Student: The target is a haloacid dehalogenase superfamily enzyme, subfamily IA, from Pseudomonadota. Its sequence is: MTANAFRAFVFDLDGTLIDTASELVAVYHRMCVELGNGEKPFDDARKLISYGSGRLVTEATGIQEGDPRWEPYRQTYLDWYEEILGTSAAPYDGLIDTVKAIDDAGGSWGVVTNKFRRFAEPLMSAMPFTPPAGTLVTPCDVKRAKPDPEAILLAAEQLSVSPEQMVYVGDHLRDIQAGNAAGCFTVAVGYGYIEDHDDPRSWGANLYAETPSDLCNWIRNQIECP

The starting design is an 88-residue minibinder: MAFIRREQYFELRRILRENRRPMLRRPREQRFYSRLLEVIARFRRGSPSNRRDALRALRRILREVLRDPDATPDVKEMAREMMDVIER

Backbone model:
């Protein structure tokens, strides 16, 4: 699979572009403390982020999704998250410079996330990316979220590229499934919120990048090689 | 000073971001970090009195860290750096 010149680089948000674990886990810990419940340490709790905030609510409360008591706790969790988002979250090392380099080379960059716009938009606004992302696609913008390719295809359309000219980068199997189904070049990263039993090398991505440095170096090679 | 400036707020956020990893490895440090995160987030919005209360709480947390004989050197260094920012 020899890639054509890539014209766009699109990233998942949580665990790929931005390290949000400090905030998501802090809200989980606050809920545990206020309920008088035990809490998982950070390194264990961050692995649950891949299931979404609802799983962190279940862990904090002991209440399963579907119980009528669960949704009010989830709303509380989301309200508390909104209060702090963007305060300690930061892009992974090298990504600020890398998106600048993509733009300097005439390429585009963007975000496709399962994070709702209520949170994704202010989080992105709090980050020091230059230029701003060329697209931000959230579940609010599509009928079907990842692993369906719809969101990635919409991002390609908004960036005015074909999917074959686009790289999609993610830290979860659903990202690679969505990118492959869209016809993108897919990159699985090893530095995100990956459960101990999971192996990103097995997801069927075109490339595996173990660290943010590996990812950023690879991207720079793509945009600097005529 | 009863308020912090926008530049001090951004500097406190930078310090939080840079100390995520060392602060989040142990339960004691995690609890300090979460308390700092919640307090610093209040400077973004709120009334002047809410911001004064947040500044008071921030000073209290930082002094608690600096006086804690069990706090690690990394945590104390972060606390000193934050204290320097708010004392400017």
């Amino acid at each position: 699979m020899t890639a054509n010149a890539f014209r766009a680089f699109v990233f998942d948000l949580d665990g790929t572009l931005i390290d949000t674990a400090s905030e998501l886990v802090a809200v989980y810990h606050r809920m545990c403390v206020e309920l008088g419940n035990g809490e998982k340490p950070f390194d264990d709790a961050r692995k649950l982020i891949s299931y979404g905030s609802g799983r962190l609510v279940t862990e904090a409360t002991g209440i399963q999704e579907g119980d009528p008591r669960w949704e009010p706790y989830r709303q509380t969790y989301l309200d508390w998250y909104e209060e702090i988002l963007g305060t300690s979250a930061a892009p992974y090392d090298g990504l600020i410079d890398t998106v600048k380099a993509i733009d300097d080379a005439g390429g585009s960059w963007g975000v496709v996330t399962n994070k709702f716009r209520r949170f994704a938009e202010p989080l992105m606004s709090a980050m020091p990316f230059t230029p701003p992302a060329g697209t931000l696609v959230t579940p609010c913008d599509v009928k079907r979220a990842k692993p369906d390719p719809e969101a990635i295809l919409l991002a390609a359309e908004q960036l005015s590229v074909s999917p074959e000219q686009m790289v999609y980068v993610g830290d979860h199997l659903r990202d690679i499934q969505a990118g492959n189904a869209a016809g993108c070049f897919t990159v699985a990263v090893g530095y995100g919120y990956i459960e101990d039993h999971d192996d990103p090398r097995s997801w069927g991505a075109n490339l595996y990048a173990e660290t943010p440095s590996d990812l950023c170096n690879w991207i720079r090679n793509q945009i600097e090689c005529p | 000073m009863a308020f912090i400036r926008r530049e001090q707020y951004f500097e406190l956020r930078r310090i939080l971001r840079e100390n995520r990893r060392p602060m989040l490895r142990r339960p004691r440090e995690q609890r300090f970090y979460s308390r700092l995160l919640e307090v610093i987030a209040r400077f973004r919005r709120g009334s002047p009195s809410n911001r004064r209360d947040a500044l008071r709480a921030l000073r209290r947390i930082l002094r608690e860290v600096l006086r804690d004989p069990d706090a690690t050197p990394d945590v104390k260094e972060m606390a000193r750096e934050m204290m320097d920012v708010i004392e400017r």

Where does it sit?

Tutor: Its first two helices cover the target helix around Ser22 to Arg30, the loop around Gly86 to Ala90, and nearby Ile84 and Phe42. All structures and binding effects here are computed, not measured.

Student: Had the first trial changed the binder's arginine 13 to leucine, leucine 37 to threonine and isoleucine 40 to asparagine, would it hold on more firmly?

Tutor: No, far less firmly, by prediction. Originally, binder Arg13 hydrogen-bonds to the target's Gly86 backbone, Leu37 rests against target Glu23, Ile84 and Thr87, and Ile40 grazes Thr87. The variant has no reliable placement, perhaps because polar side chains weaken that hydrophobic packing.

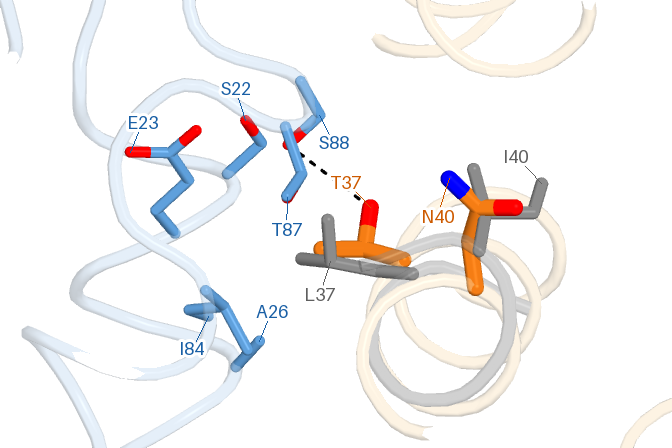
Leucine 37 to threonine and isoleucine 40 to asparagine, old side chains gray and new orange, with target Ile84 and Thr87 in blue. Only one of the repeated predictions is pictured each time, with dashes for its possible hydrogen bonds; the text counts only contacts that most of the models share.

Student: If the binder carried arginine 13 to leucine and arginine 44 to alanine, would binding strengthen?

Tutor: No, it is predicted to weaken sharply, with no convincing docking. Binder Arg44 donates hydrogen bonds to the backbone of target Glu83 and Leu85, as Arg13 does at Gly86. Neither replacement side chain can do that.

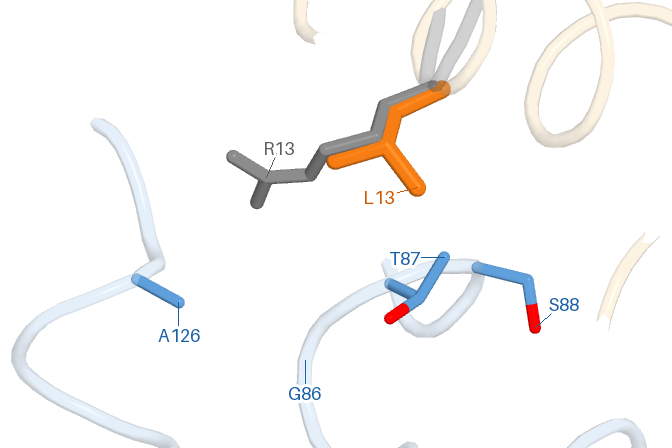
Arginine 13 to leucine, overlaid on the earlier pose near target Gly86.

Student: Would leucine 24 to methionine, leucine 37 to glutamate and alanine 41 to leucine make the binder better?

Tutor: Probably not; it looks far worse, and its position is uncertain. Binder Leu24 normally touches target Ser22 and Phe42, while Ala41 nestles against target Ile84 and Thr87. Charge at 37 or bulk at 41 may spoil the fit.

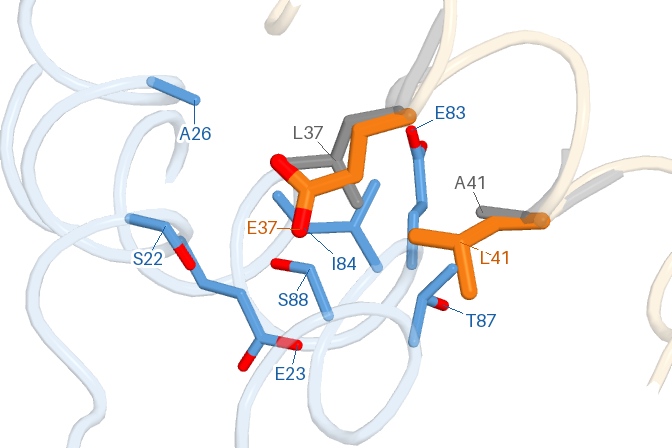
Leucine 37 to glutamate and alanine 41 to leucine, overlaid near target Ile84 and Thr87.

Student: True or false: arginine 17 to histidine, leucine 37 to lysine and alanine 41 to leucine would favor binding.

Tutor: False; the prediction strongly disfavors them and gives no dependable complex. Binder Arg17 hydrogen-bonds to the backbone of target Gly86 and Ala89, which histidine may not reach. Charge at 37 and bulk at 41 are again suspects.

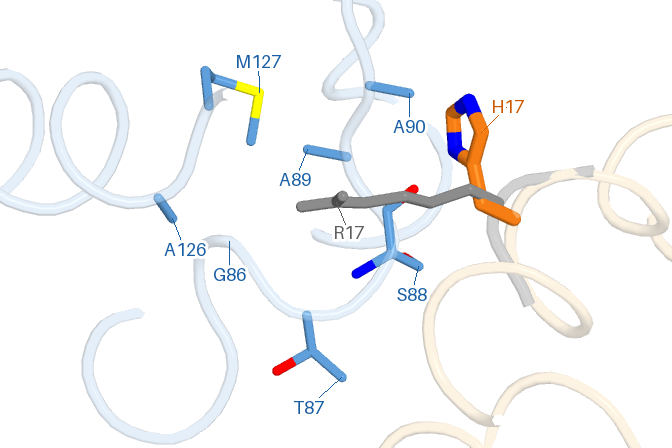
Arginine 17 to histidine, overlaid near target Gly86 and Ala89.

Student: Do glutamine 30 to valine and alanine 41 to isoleucine favor binding or disfavor it?

Tutor: They heavily disfavor it in the model, leaving the placement unresolved. Binder Gln30 lies against target His29 and Phe42 and hydrogen-bonds to the latter's backbone. Valine cannot keep that bond, and isoleucine may crowd the target's Ile84.

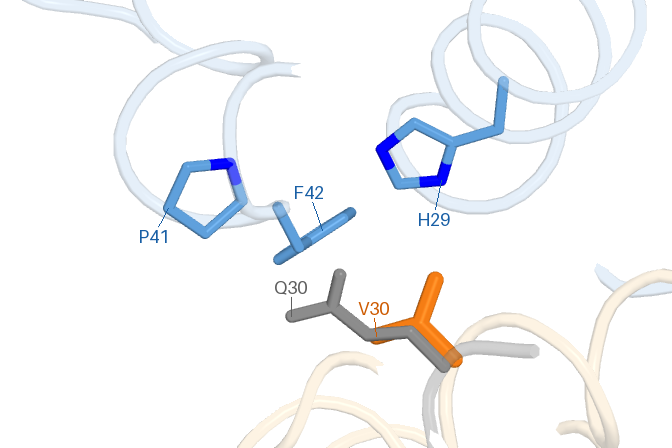
Glutamine 30 to valine, overlaid near target His29 and Phe42.

Student: Suppose I claim that tyrosine 9 to asparagine with glutamate 38 to aspartate beats the best design so far. Do you agree?

Tutor: I disagree; predicted binding is worse. Binder position 9 has no lasting contact either way. Glu38 lies along target Arg30, whereas Asp38 forms a salt bridge with it but sits near target Glu83. Repulsion there may outweigh the bridge.

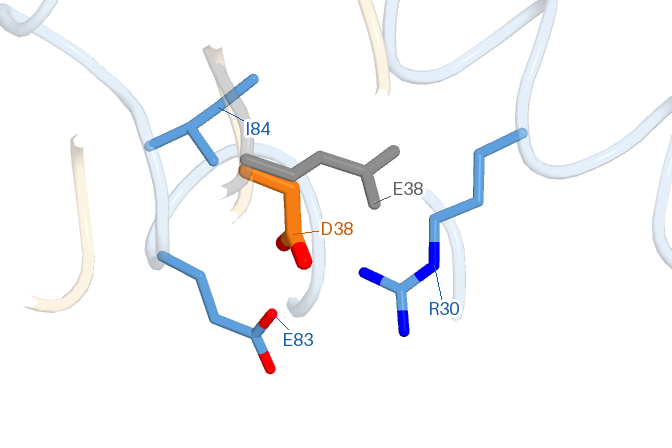
Glutamate 38 to aspartate, with target Arg30 and Glu83.

Student: Had the swaps been glutamate 38 to methionine and alanine 41 to asparagine, would the grip be firmer?

Tutor: No, the computed grip is much weaker, with no trustworthy pose. Methionine removes the negative charge near target Arg30, and asparagine puts a larger, polar group where alanine fits against target Ile84. Either could matter.

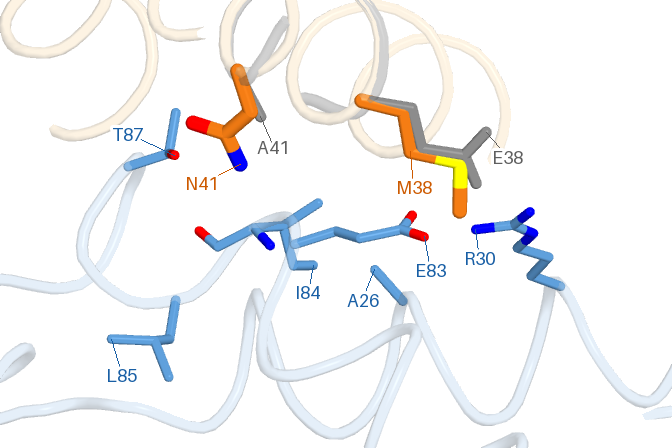
Alanine 41 to asparagine and glutamate 38 to methionine, overlaid near target Arg30 and Ile84.

Student: With leucine 16 to isoleucine, leucine 24 to valine and leucine 37 to phenylalanine, would binding get stronger?

Tutor: No, it is expected to weaken greatly, and no clear arrangement emerges. These binder leucines touch target Ser88, Phe42 and Ile84, respectively. All the replacements are hydrophobic, so shape is the likelier problem, possibly the ring at 37.

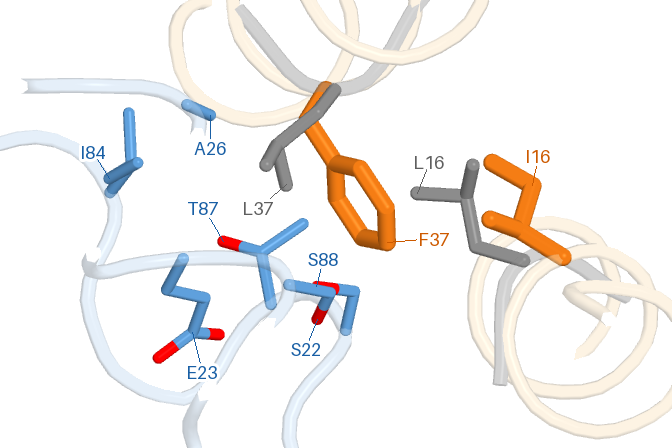
Leucine 37 to phenylalanine and leucine 16 to isoleucine, overlaid near target Ile84 and Ser88.

Student: Would isoleucine 40 to threonine and alanine 41 to asparagine improve the binder?

Tutor: Probably not; it looks much worse and cannot be placed reliably. Both original residues offer nonpolar surface to target Thr87. Burying polar groups there may cost them their water without supplying new partners.

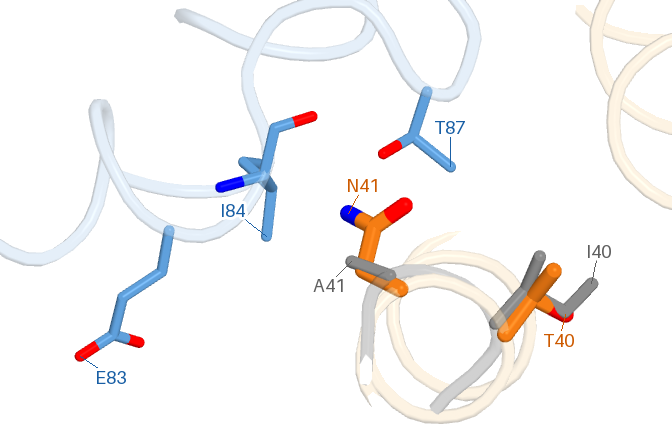
Alanine 41 to asparagine and isoleucine 40 to threonine, overlaid near target Ile84 and Thr87.

Student: True or false: arginine 13 to isoleucine with alanine 41 to threonine would favor binding.

Tutor: False; modelled binding is far poorer, with no settled pose. Isoleucine cannot hydrogen-bond to target Gly86 as arginine does. Every enlargement of binder Ala41 has accompanied a large loss, suggesting little room, though none comes alone.

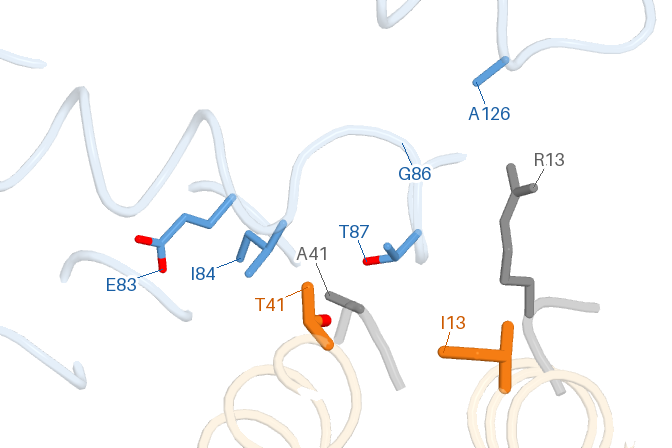
Alanine 41 to threonine and arginine 13 to isoleucine, with target Ile84, Gly86 and Thr87.

Student: Do leucine 24 to valine and serine 34 to glutamate favor binding or disfavor it?

Tutor: They favor it in the prediction, and both carry forward. Binder Ser34 only brushes target Ala26 and His29; the longer Glu34 rests on both and hydrogen-bonds to His29, a plausible source of the gain. Val24 keeps target Phe42 but leaves Ser22. Elsewhere, binder Arg21 gains a salt bridge to target Asp93, and Gln30 moves its hydrogen bond from target Phe42 to His29.

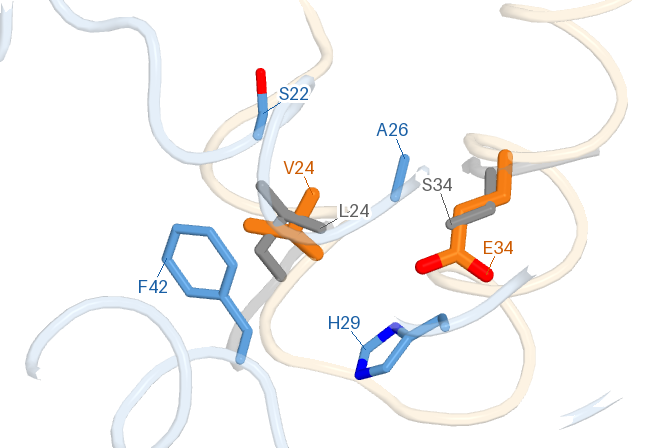
Leucine 24 to valine and serine 34 to glutamate, with target Ala26, His29 and Phe42.

Student: Agree or disagree: tyrosine 33 to arginine, leucine 37 to phenylalanine and arginine 44 to asparagine improve on that design.

Tutor: Disagree; predicted binding is far worse, without a credible docking. The swaps remove binder Tyr33, which hydrogen-bonds to target Ser22 and Ser88, and Arg44, which reaches the backbone of target Glu82, Glu83 and Leu85. Phenylalanine at 37 may again be too bulky.

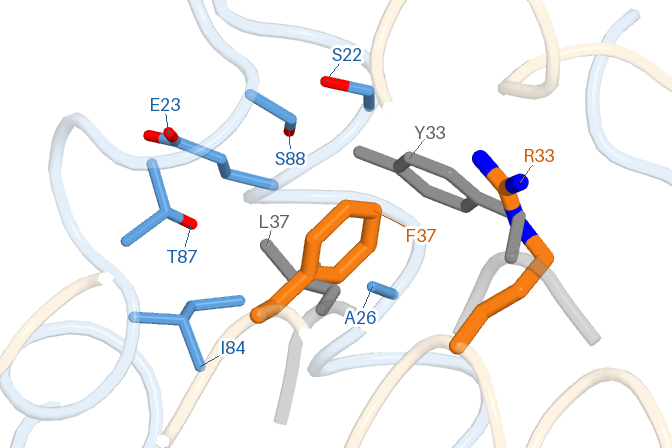
Leucine 37 to phenylalanine and tyrosine 33 to arginine, with target Ser22, Ile84 and Ser88.

Student: Had the binder received arginine 25 to lysine and arginine 31 to tyrosine, would it hold more firmly?

Tutor: No, far less firmly in the model, which cannot place it securely. Binder Arg25 and Arg31 form salt bridges with target Asp43 and Glu39, respectively. Lysine keeps its charge while tyrosine has none, making position 31 the likelier cause.

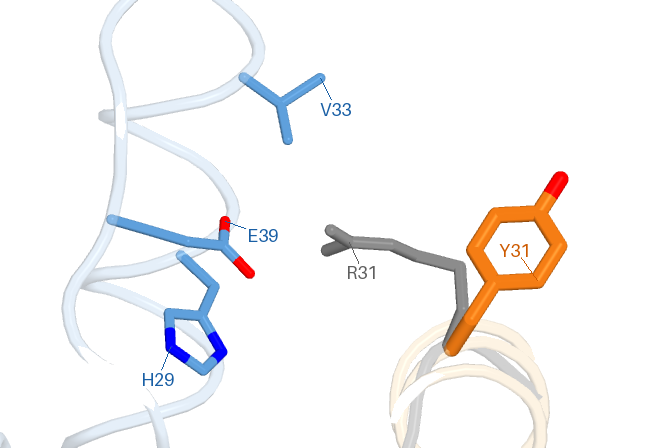
Arginine 31 to tyrosine, overlaid near target His29 and Glu39.

Student: If it carried glutamine 30 to leucine and leucine 37 to isoleucine, would binding strengthen?

Tutor: Yes, it is predicted to strengthen, and both swaps stay. Binder position 30 trades its hydrogen bond with target His29 for hydrophobic contact with Phe42. Ile37 keeps target Ile84 and Thr87, leaves Glu23, and meets Ser22 and Ser88. Binder Arg17 also picks up bonds to the backbone of target Gly86 and Ala126. Better nonpolar fit may explain the gain.

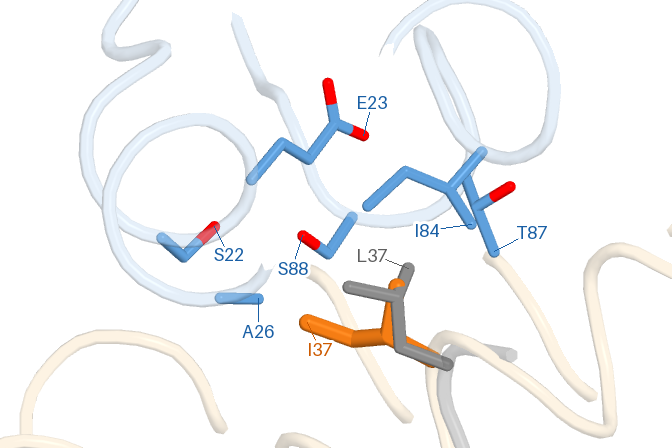
Leucine 37 to isoleucine, with target Ser22, Ile84, Thr87 and Ser88.

Student: Would arginine 14 to aspartate, glutamate 38 to phenylalanine and isoleucine 40 to valine make it better?

Tutor: Probably, yes; predicted binding improves, making this the best design so far. Binder Glu38 by now only skims target Arg30 and Ile84, whereas Phe38 covers both, plus Ala26 and Val27. A ring suits that largely nonpolar patch, though its effect is not isolated. Val40 keeps the contact with target Thr87, and position 14 has no steady partner before or after.

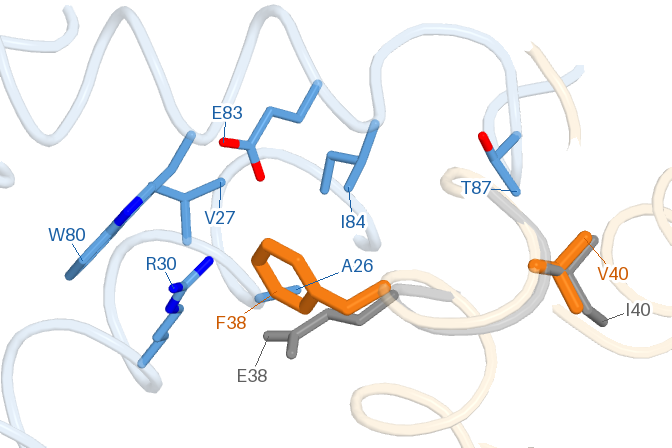
Glutamate 38 to phenylalanine and isoleucine 40 to valine, with target Ala26, Val27, Arg30, Ile84 and Thr87.

Student: True or false: tyrosine 33 to phenylalanine and arginine 63 to glutamate would favor binding further.

Tutor: False; computed binding is about the same, so neither is kept. Binder Phe33 still leans on target Ser88 without tyrosine's hydrogen bond, suggesting the hydroxyl is dispensable. Position 63, in the third helix, makes no regular contact either way.

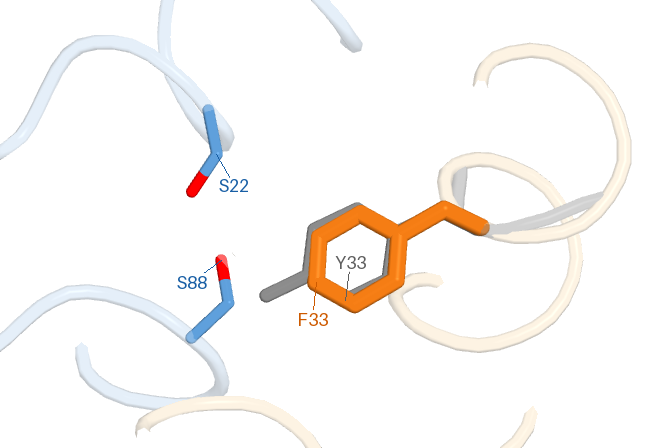
Tyrosine 33 to phenylalanine, with target Ser22 and Ser88.

Student: Do alanine 2 to serine, threonine 72 to serine and glutamate 81 to alanine favor binding or disfavor it?

Tutor: Neither, the prediction suggests, and the design stays as it is. These positions, in the binder's loops and fourth helix, have no persistent target contact before or after.

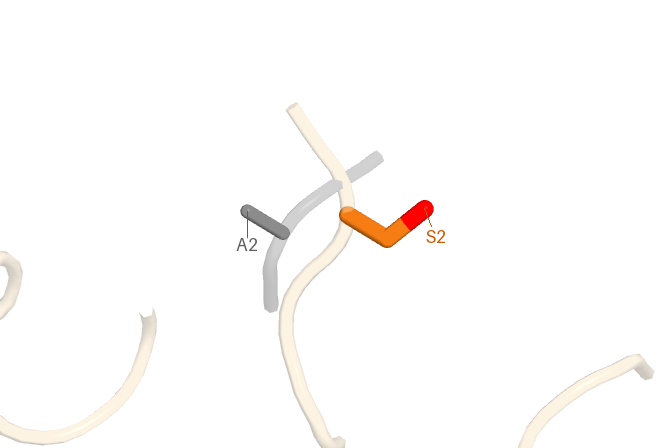
Alanine 2 to serine, with no target residue close enough to draw.

Student: Say I claim that arginine 17 to glutamate with glutamate 34 to serine gives a better binder. Agreed?

Tutor: No; it is predicted to bind far worse. Binder Glu17 still touches target Ala90 but loses arginine's backbone bonds to Gly86, Ala89 and Ala126, since a carboxylate cannot donate them. Ser34 bonds to the target's Ala26 backbone but gives up His29. The bridge from binder Arg21 to target Asp93 also disappears, so several losses probably contribute.

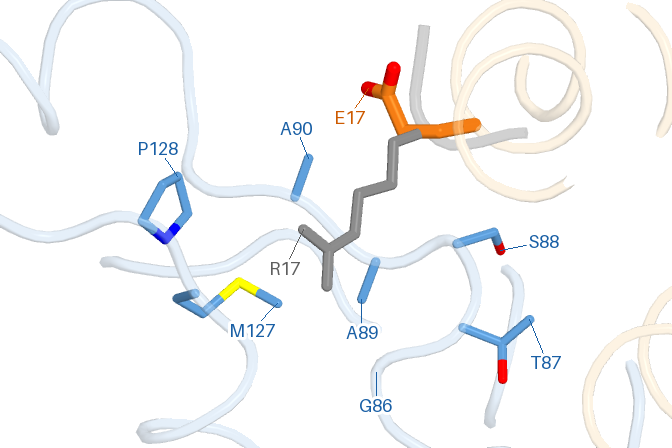
Arginine 17 to glutamate, with target Gly86, Ala89 and Ala90.

Student: Which design comes out best overall?

Tutor: The one carrying Asp14, Val24, Leu30, Glu34, Ile37, Phe38 and Val40. It has a confidently modelled interface and is predicted to bind far better than the start.

Its sequence is: MAFIRREQYFELRDILRENRRPMVRRPRELRFYERLIFVVARFRRGSPSNRRDALRALRRILREVLRDPDATPDVKEMAREMMDVIER

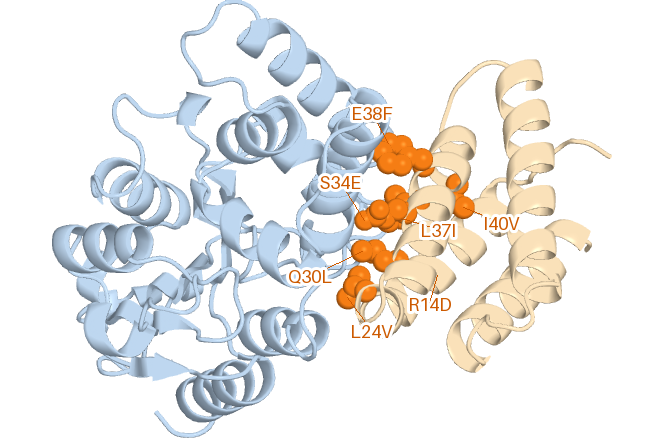
The final complex, target pale blue and binder pale orange, with side chains that differ from the start as orange spheres.

Student: So what does this target want from a binder?

Tutor: The predictions favor a closely fitted hydrophobic center: binder Ile37 and small Ala41 against target Ile84 and Thr87, aromatic Phe38 over target Ala26 and Val27, and aliphatic Val24 and Leu30 on target Phe42. At binder position 33, either tyrosine or phenylalanine seems to serve.

Around that center, they favor arginines at 17 and 44 donating hydrogen bonds to the target's backbone, and Glu34 pairing with target His29. Binder Arg20, Arg21 and Arg31 complement target Asp19, Asp93 and Glu39, respectively.

They disfavor variants that enlarge binder position 41, put polar, charged or aromatic residues at 37, or give up the arginines at 13, 17, 31 or 44. Because every trial combines swaps, these preferences for single positions remain inferences.